A phenylalanine marks one end of this binding site on an antirestriction protein from Pseudomonadota. From its aromatic ring, a helical surface runs past a glutamine, prolines and lysines to a pair of leucines, placing greasy patches right beside positive charges.

The target sequence: MASITATLVPEHQRLLITPKLFKQYFPFKIEPVVYYFARHLCKDYHGAYWHFYTLSNGGFYIAPDSAEPFSFISENGHEGQVSADAFGLVVSLYAYSHLSFSDNPELSKLCSAHYHALREFALEHGEAMAISRAID

The starting design, an 82-residue minibinder: GPIAEFLAIFEPYVKKAVSPDIEDLEEAIAAAKKAIAFLKNIPKEHPEFYEKNRDDVLFYIEFAEQFLAETERRLREAKARQ

Folding the sequences together gives this model.
């Protein structure tokens, strides 16, 4: 069983990659909903530069560029603290889950597929237990 | 190559397409129209590139057309709320 790897997307390659994964939906739907959940789940979040990552299983997520941990309150009331990378995973999963219920069937299908691919990566993450509690 | 040139021209306007500002939306629409015209001219101006990369060129034409349609929708909504 091969582990899933994450690869940083260089900034100049973002528009070579994100349209292939999400068509036009990335800037109009996916990115804003990720940032909404970042603000919603973490009251101390005041914006950040975000890294983009592709996964070897076809998944994708974004995460803030921060050395400091993120304190959050999940929608099920779980309070926790995770690295910036794990926080990005959590809010990306929230965004995909939310958009998988979109009335737009193309967007719904894309986000459902990305949710499942990212969830597989999250199970292998060093902070898997904290991530699992946040998205449960 | 010509797809990379398209992307370099197009990238600065992506953030303007998600702006609430009518002027930004109008600028994004103009950029999308220019980018679509550039892409549609690739078969004539870069025939060897098009032969080798036809699927990618057609993909980015569709992407830019969908981007334009969504930006136009957002402009209509912004104007209706004035």
């Amino acid at each position: 069983m091969a582990s899933i790897t994450a690869t940083l997307v260089p900034e100049h390659q973002r528009l070579l990659i994100t349209p292939k994964l999400f068509k036009q939906y990335f800037p109009f739907k996916i990115e804003p909903v990720v940032y909404y959940f970042a603000r919603h789940l973490c009251k101390d979040y005041h914006g950040a530069y975000w890294h983009f990552y592709t996964l070897s299983n076809g998944g994708f997520y974004i995460a803030p560029d921060s050395a400091e941990p993120f304190s959050f309150i999940s929608e099920n009331g779980h309070e926790g603290q995770v690295s910036a990378d794990a926080f990005g995973l959590v809010v990306s999963l929230y965004a995909y889950s939310h958009l998988s219920f979109s009335d737009n069937p193309e967007l719904s299908k894309l986000c459902s597929a990305h949710y499942h691919a990212l969830r597989e990566f999250a199970l292998e993450h060093g902070e898997a237990m904290a991530i699992s509690r946040a998205i449960d | 190559g010509p797809i990379a040139e398209f992307l370099a021209i197009f990238e600065p306007y992506v953030k303007k397409a998600v702006s609430p500002d009518i002027e930004d939306l109008e600028e994004a629409i103009a950029a999308a129209k220019k980018a679509i015209a550039f892409l549609k001219n690739i078969p004539k101006e870069h025939p060897e590139f098009y032969e080798k990369n036809r699927d990618d060129v057609l993909f980015y034409i569709e992407f830019a057309e969908q981007f334009l349609a969504e930006t136009e929708r957002r402009l209509r909504e912004a104007k209706a709320r004035q």

Every structure here was predicted, and every outcome came from scoring a modelled interface, with nothing measured.

The binder used two helices. Helix 1 ran from the target's L15 and L16 to P27 and F28, while helix 3 lay across P19, K20, K23 and Q24 and also reached F28. Each mutant was made from, and compared with, the best design so far, called the working design. All substitutions were in the binder.

The first mutant, D56W, replaced a helix 3 aspartate that formed a salt bridge with the target's K20. It was predicted to destabilize the complex severely, and the binder could not be placed reliably. Tryptophan is bulky and uncharged, so the loss of the charge pair was a likely cause.

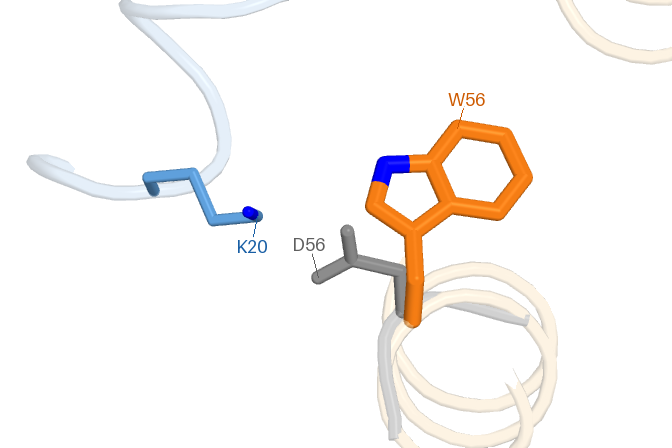
D56W beside target K20, overlaid on the earlier pose, with the old side chain gray, the new one orange and the target's residues blue. These views use one predicted model apiece and draw its polar contacts as dashes; the text follows the consensus of the predictions, so the two can differ.

T71E changed a helix 3 threonine that only grazed the target's F28. This mutant was far inferior by the score, and its pose was uncertain. A longer, charged side chain may have been hard to accommodate so close to a hydrophobic ring.

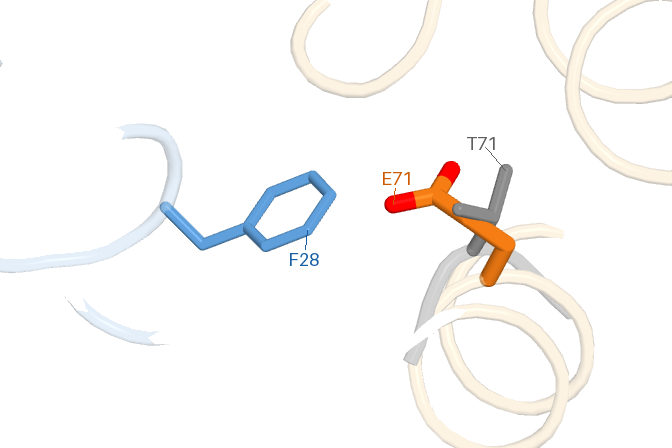
T71E near target F28.

F59Y added a hydroxyl to a helix 3 ring that rested on the target's P19 and K20. By the model, the result was much less likely to bind. No dependable structure emerged, but the hydroxyl may have lacked room or been buried without a hydrogen-bond partner.

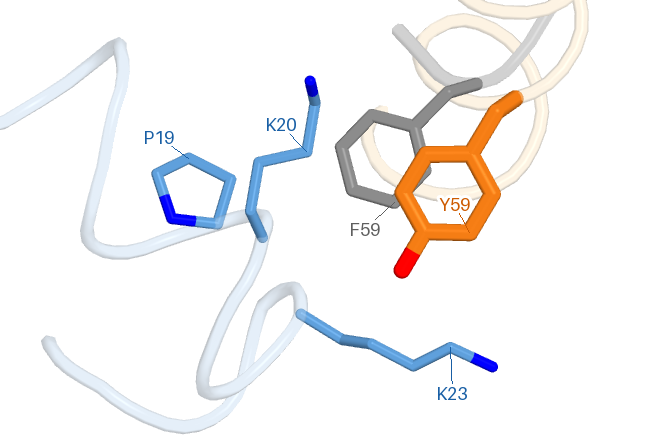
F59Y on the earlier pose, with target P19, K20 and K23.

On helix 1, A17K swapped out an alanine that sat against the target's F28. The substitution was predicted to destabilize the complex greatly, leaving no clear binding arrangement. Alanine lets a helix approach a ring closely, and lysine probably needed more space than was available.

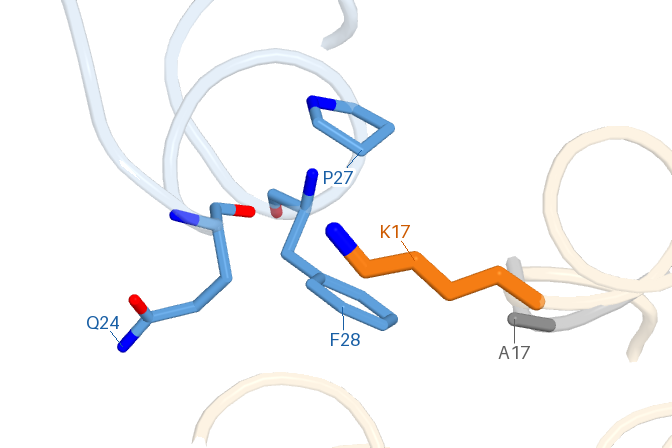
A17K on the earlier pose, with target Q24, P27 and F28.

Q66D put a shorter, acidic residue where a helix 3 glutamine met the target's Q24. It was superior by the score and became the working design. D66 still touched Q24, while the binder's Y60 lost its hydrogen bond to the backbone of target L15. Those contacts did not explain the gain, though a negative charge may have suited this lysine-rich stretch.

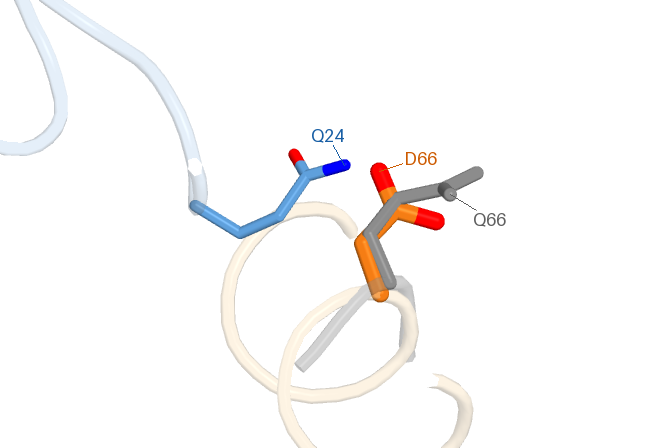
Q66D next to target Q24.

One mutant paired E11Q, at a helix 1 contact with the target's L15, and R74L, at a helix 3 contact with its F28. The pair was less likely to bind, by the model. Both new residues kept the same partners, so the removal of a charge may have mattered, but neither substitution could be singled out.

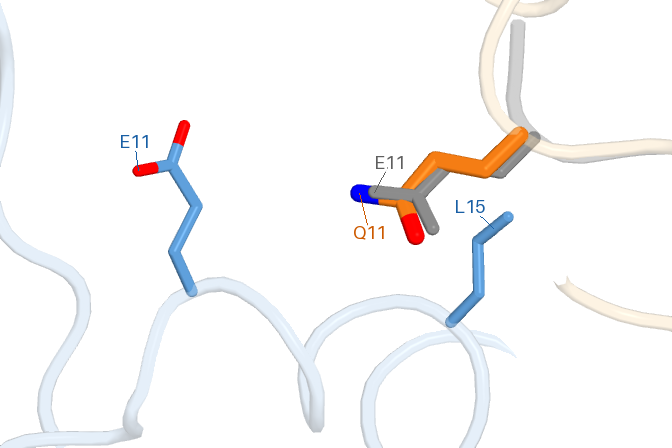
The binder's E11Q, with the target's own E11 and L15.

E70Y introduced an aromatic ring where a helix 3 glutamate leaned on the target's F28. By the score it was far inferior, and the model settled on no trustworthy pose. Two rings often pair well, but here tyrosine may have crowded the binder residues already surrounding F28.

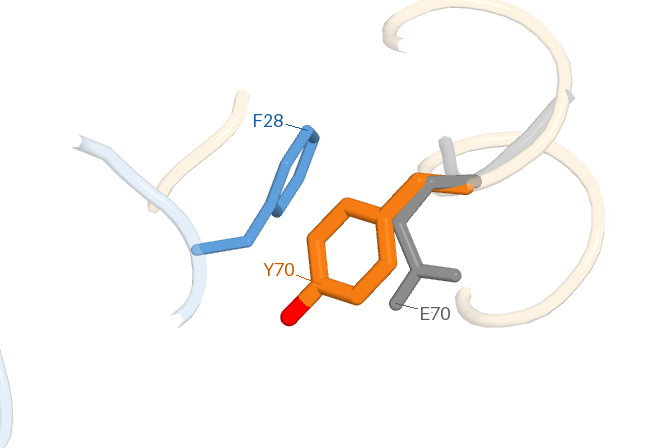
E70Y on the earlier pose, beside target F28.

L7V shortened a helix 1 leucine that lay against the target's L15 and L16. It was predicted to stabilize the complex and joined Q66D in the working design. Valine still reached both leucines, which suggested that a smaller hydrophobic residue let the helix sit more comfortably.

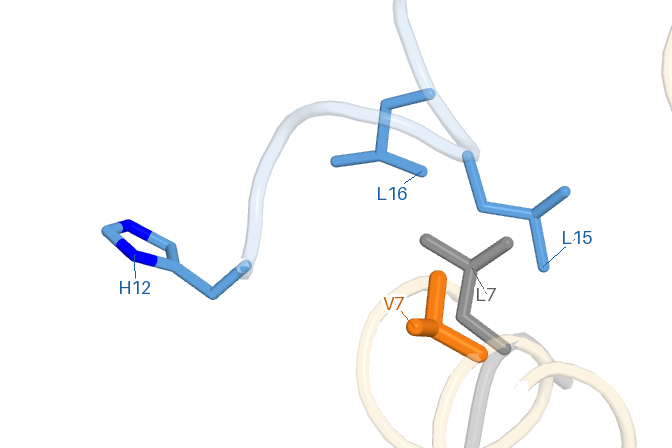
L7V with target H12, L15 and L16.

R74D reversed the charge of the helix 3 arginine lying against the target's F28. The model rated this mutant far less likely to bind and could not position it with confidence. Aspartate lacks arginine's reach and its hydrogen-bond donors. So does the leucine tried earlier, making either feature a plausible requirement.

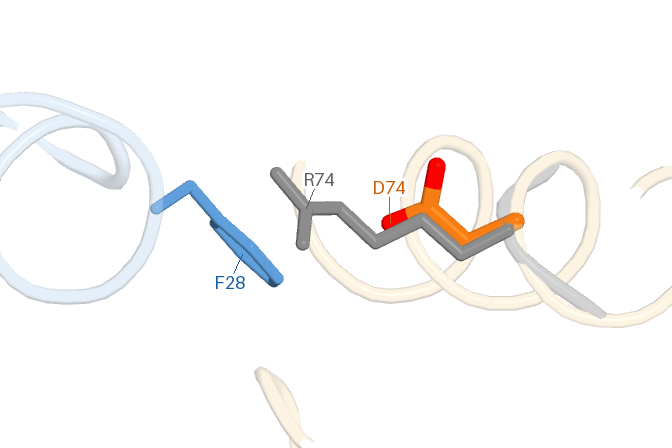
R74D on the earlier pose, beside target F28.

V7Y and F59W enlarged two residues together, the valine on the target's L15 and L16 and the phenylalanine on its P19 and K20. The combination was predicted to be strongly destabilizing, with no reliable pose. Crowding would fit the earlier preference for the smaller residue at each position, although the two effects could not be separated.

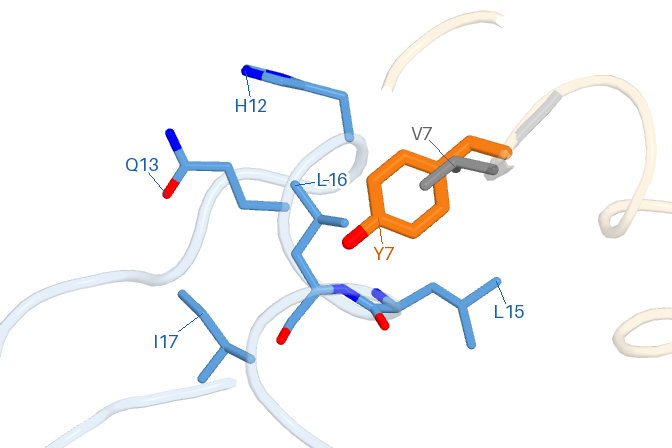
V7Y on the earlier pose, with target H12, Q13, L15, L16 and I17.

E11M and A17W altered helix 1 where it touched the target's L15 and F28, respectively. This mutant was far inferior by the score. M11 stayed on L15, and W17 contacted both P27 and F28 and hydrogen-bonded to the P27 backbone. However, the binder's V14, V18 and F63 lost contact with P27, F28 and L15, respectively. The tryptophan may have made its contacts by lifting other residues away, though M11 could also have contributed.

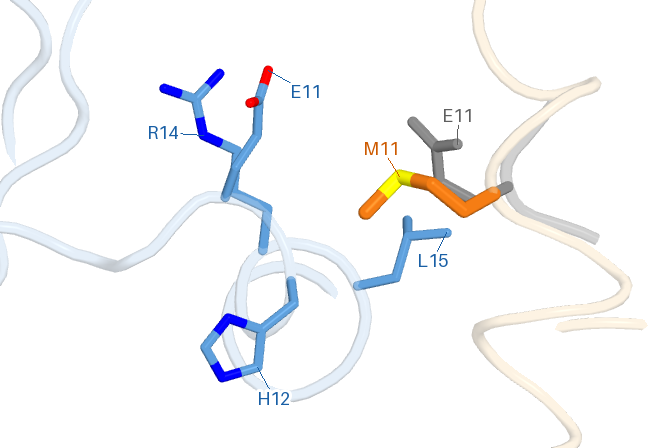
The binder's E11M, with target E11, H12, R14 and L15.

F10N replaced a helix 1 phenylalanine covering the target's L15 with a small polar residue. Binding became much less likely, by the model. N10 hardly reached L15, and a new contact between the binder's V18 and target P27 did not compensate. The leucine apparently needed a nonpolar partner here.

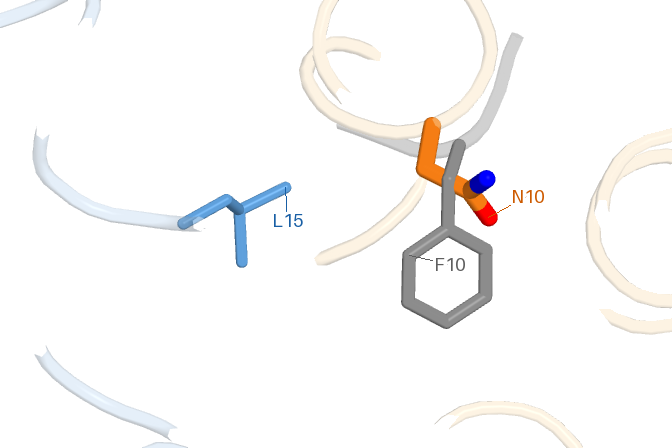
F10N beside target L15.

A17Y put tyrosine in place of the alanine facing the target's F28. It was predicted to destabilize the complex sharply, and its contacts could not be assigned with confidence. Alongside the lysine and tryptophan mutants, this pointed to size as the shared problem at position 17.

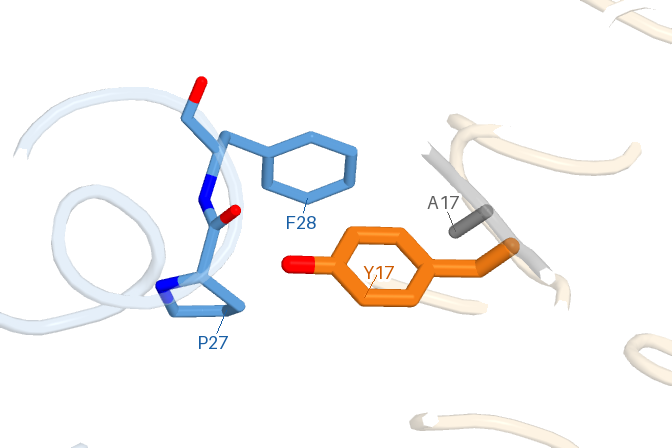
A17Y with target P27 and F28.

F10W enlarged the ring on the target's L15, while F63S, in the same mutant, removed a helix 3 ring spanning L15, P19, K23 and Q24. Together they were far inferior by the score and gave no convincing pose. Serine probably left a hollow in the middle of the interface, but the tryptophan might also have fitted poorly.

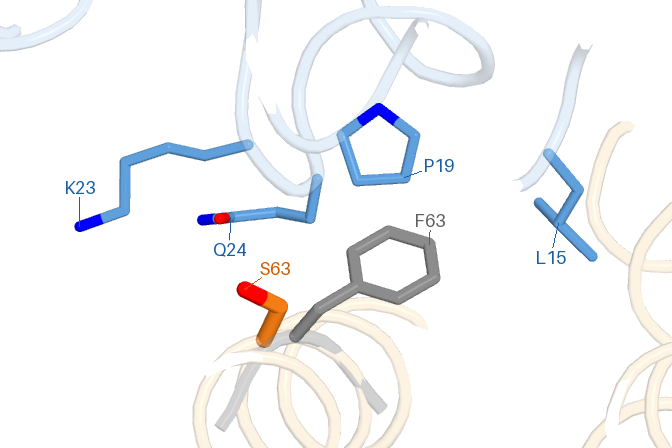
F63S on the earlier pose, with target L15, P19, K23 and Q24.

I3L and F10L placed leucines at two helix 1 positions that touched the target's L16 and L15, respectively. This mutant was more likely to bind, by the model, and both substitutions entered the working design. L10 held on to L15, whereas L3 only brushed L16. The binder's E11 also lost contact with L15, and its F67 with target P27. Leucine at position 10 may have supplied the greasy surface that asparagine lacked, with less bulk than a ring, but neither substitution was tested alone.

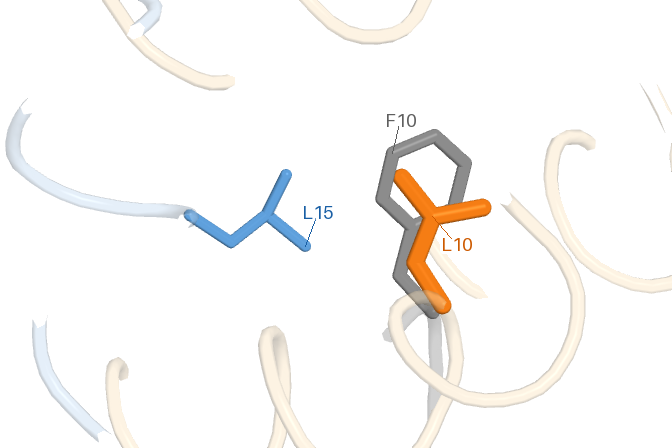
F10L beside target L15.

F63Y added a hydroxyl to the central ring over the target's L15, P19, K23 and Q24. The score was essentially unchanged, and the working design kept phenylalanine. Y63 touched the same residues, so this position, unlike 59, seemed to have room for a hydroxyl, perhaps toward the polar K23 and Q24.

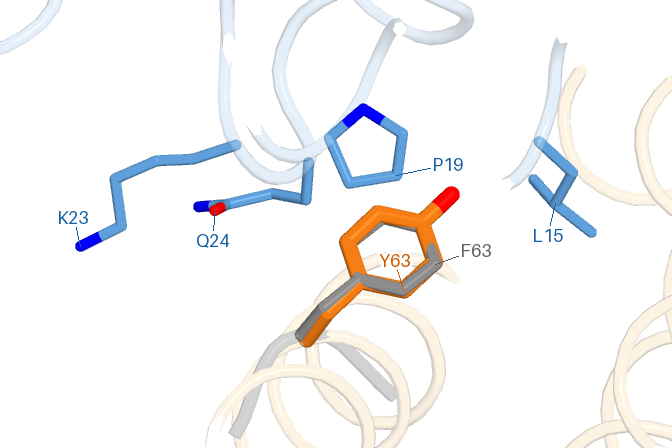
F63Y with target L15, P19, K23 and Q24.

L3F enlarged the helix 1 leucine that just skimmed the target's L16. The mutant was about equally likely to bind, by the model, and was not carried forward. F3 made fuller contact with L16, but the binder's V7 lost touch with target L15, so the two effects may have cancelled.

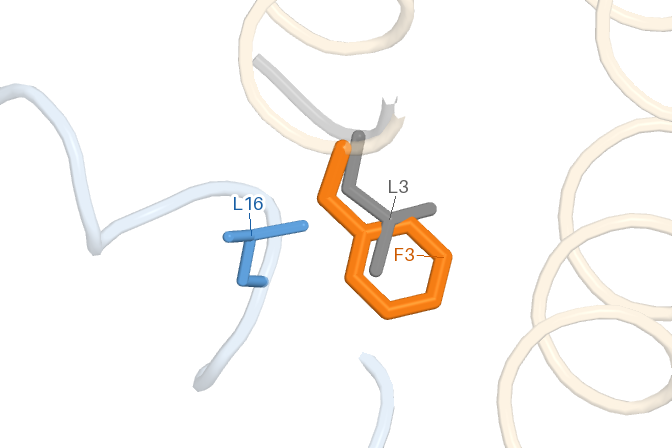
L3F beside target L16.

The best design overall carried I3L, L7V, F10L and Q66D. It was far superior to the start by the score, and its interface was predicted with confidence.

Its sequence: GPLAEFVAILEPYVKKAVSPDIEDLEEAIAAAKKAIAFLKNIPKEHPEFYEKNRDDVLFYIEFAEDFLAETERRLREAKARQ

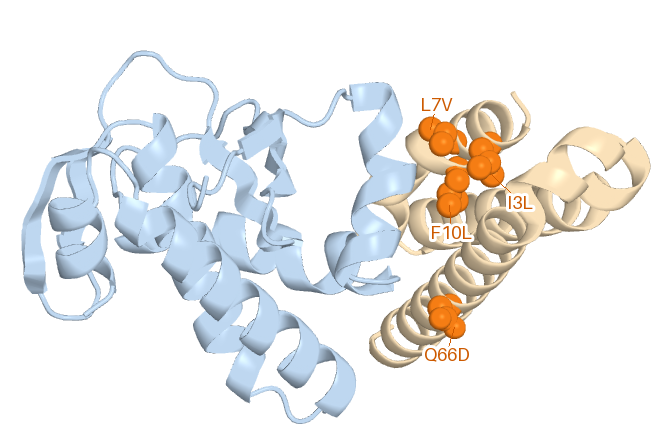
The whole final complex, with the target pale blue, the binder pale orange and the side chains that differ from the start as orange spheres.

Against the target's L15 and L16, the predictions favored hydrophobic residues of modest size at binder positions 7 and 10, with V7 and L10 flanked by F6 and V14. A polar residue at 10 fared badly, as did the double mutants with larger rings at 7 or 10. Position 3 accepted leucine or phenylalanine.

In the middle of the site, they favored aromatic residues bracketed by acids. The binder's F59, Y60 and F63 covered target P19, with Y60 hydrogen-bonding to the L16 backbone, while D56 paired with target K20 and D66 met Q24. Tyrosine was tolerated at 63, but position 59 did best as phenylalanine.

Around the target's F28, they favored a tiny A17 alongside the binder's V18, F67, E70 and R74. The arginine hydrogen-bonded to the F28 backbone in the final model, despite lying near the like-charged target K29. By these predictions, the things to avoid were bulk at 17, an aromatic ring at 70, acids at 71 or 74, and trading the K20 salt bridge for a large hydrophobic side chain.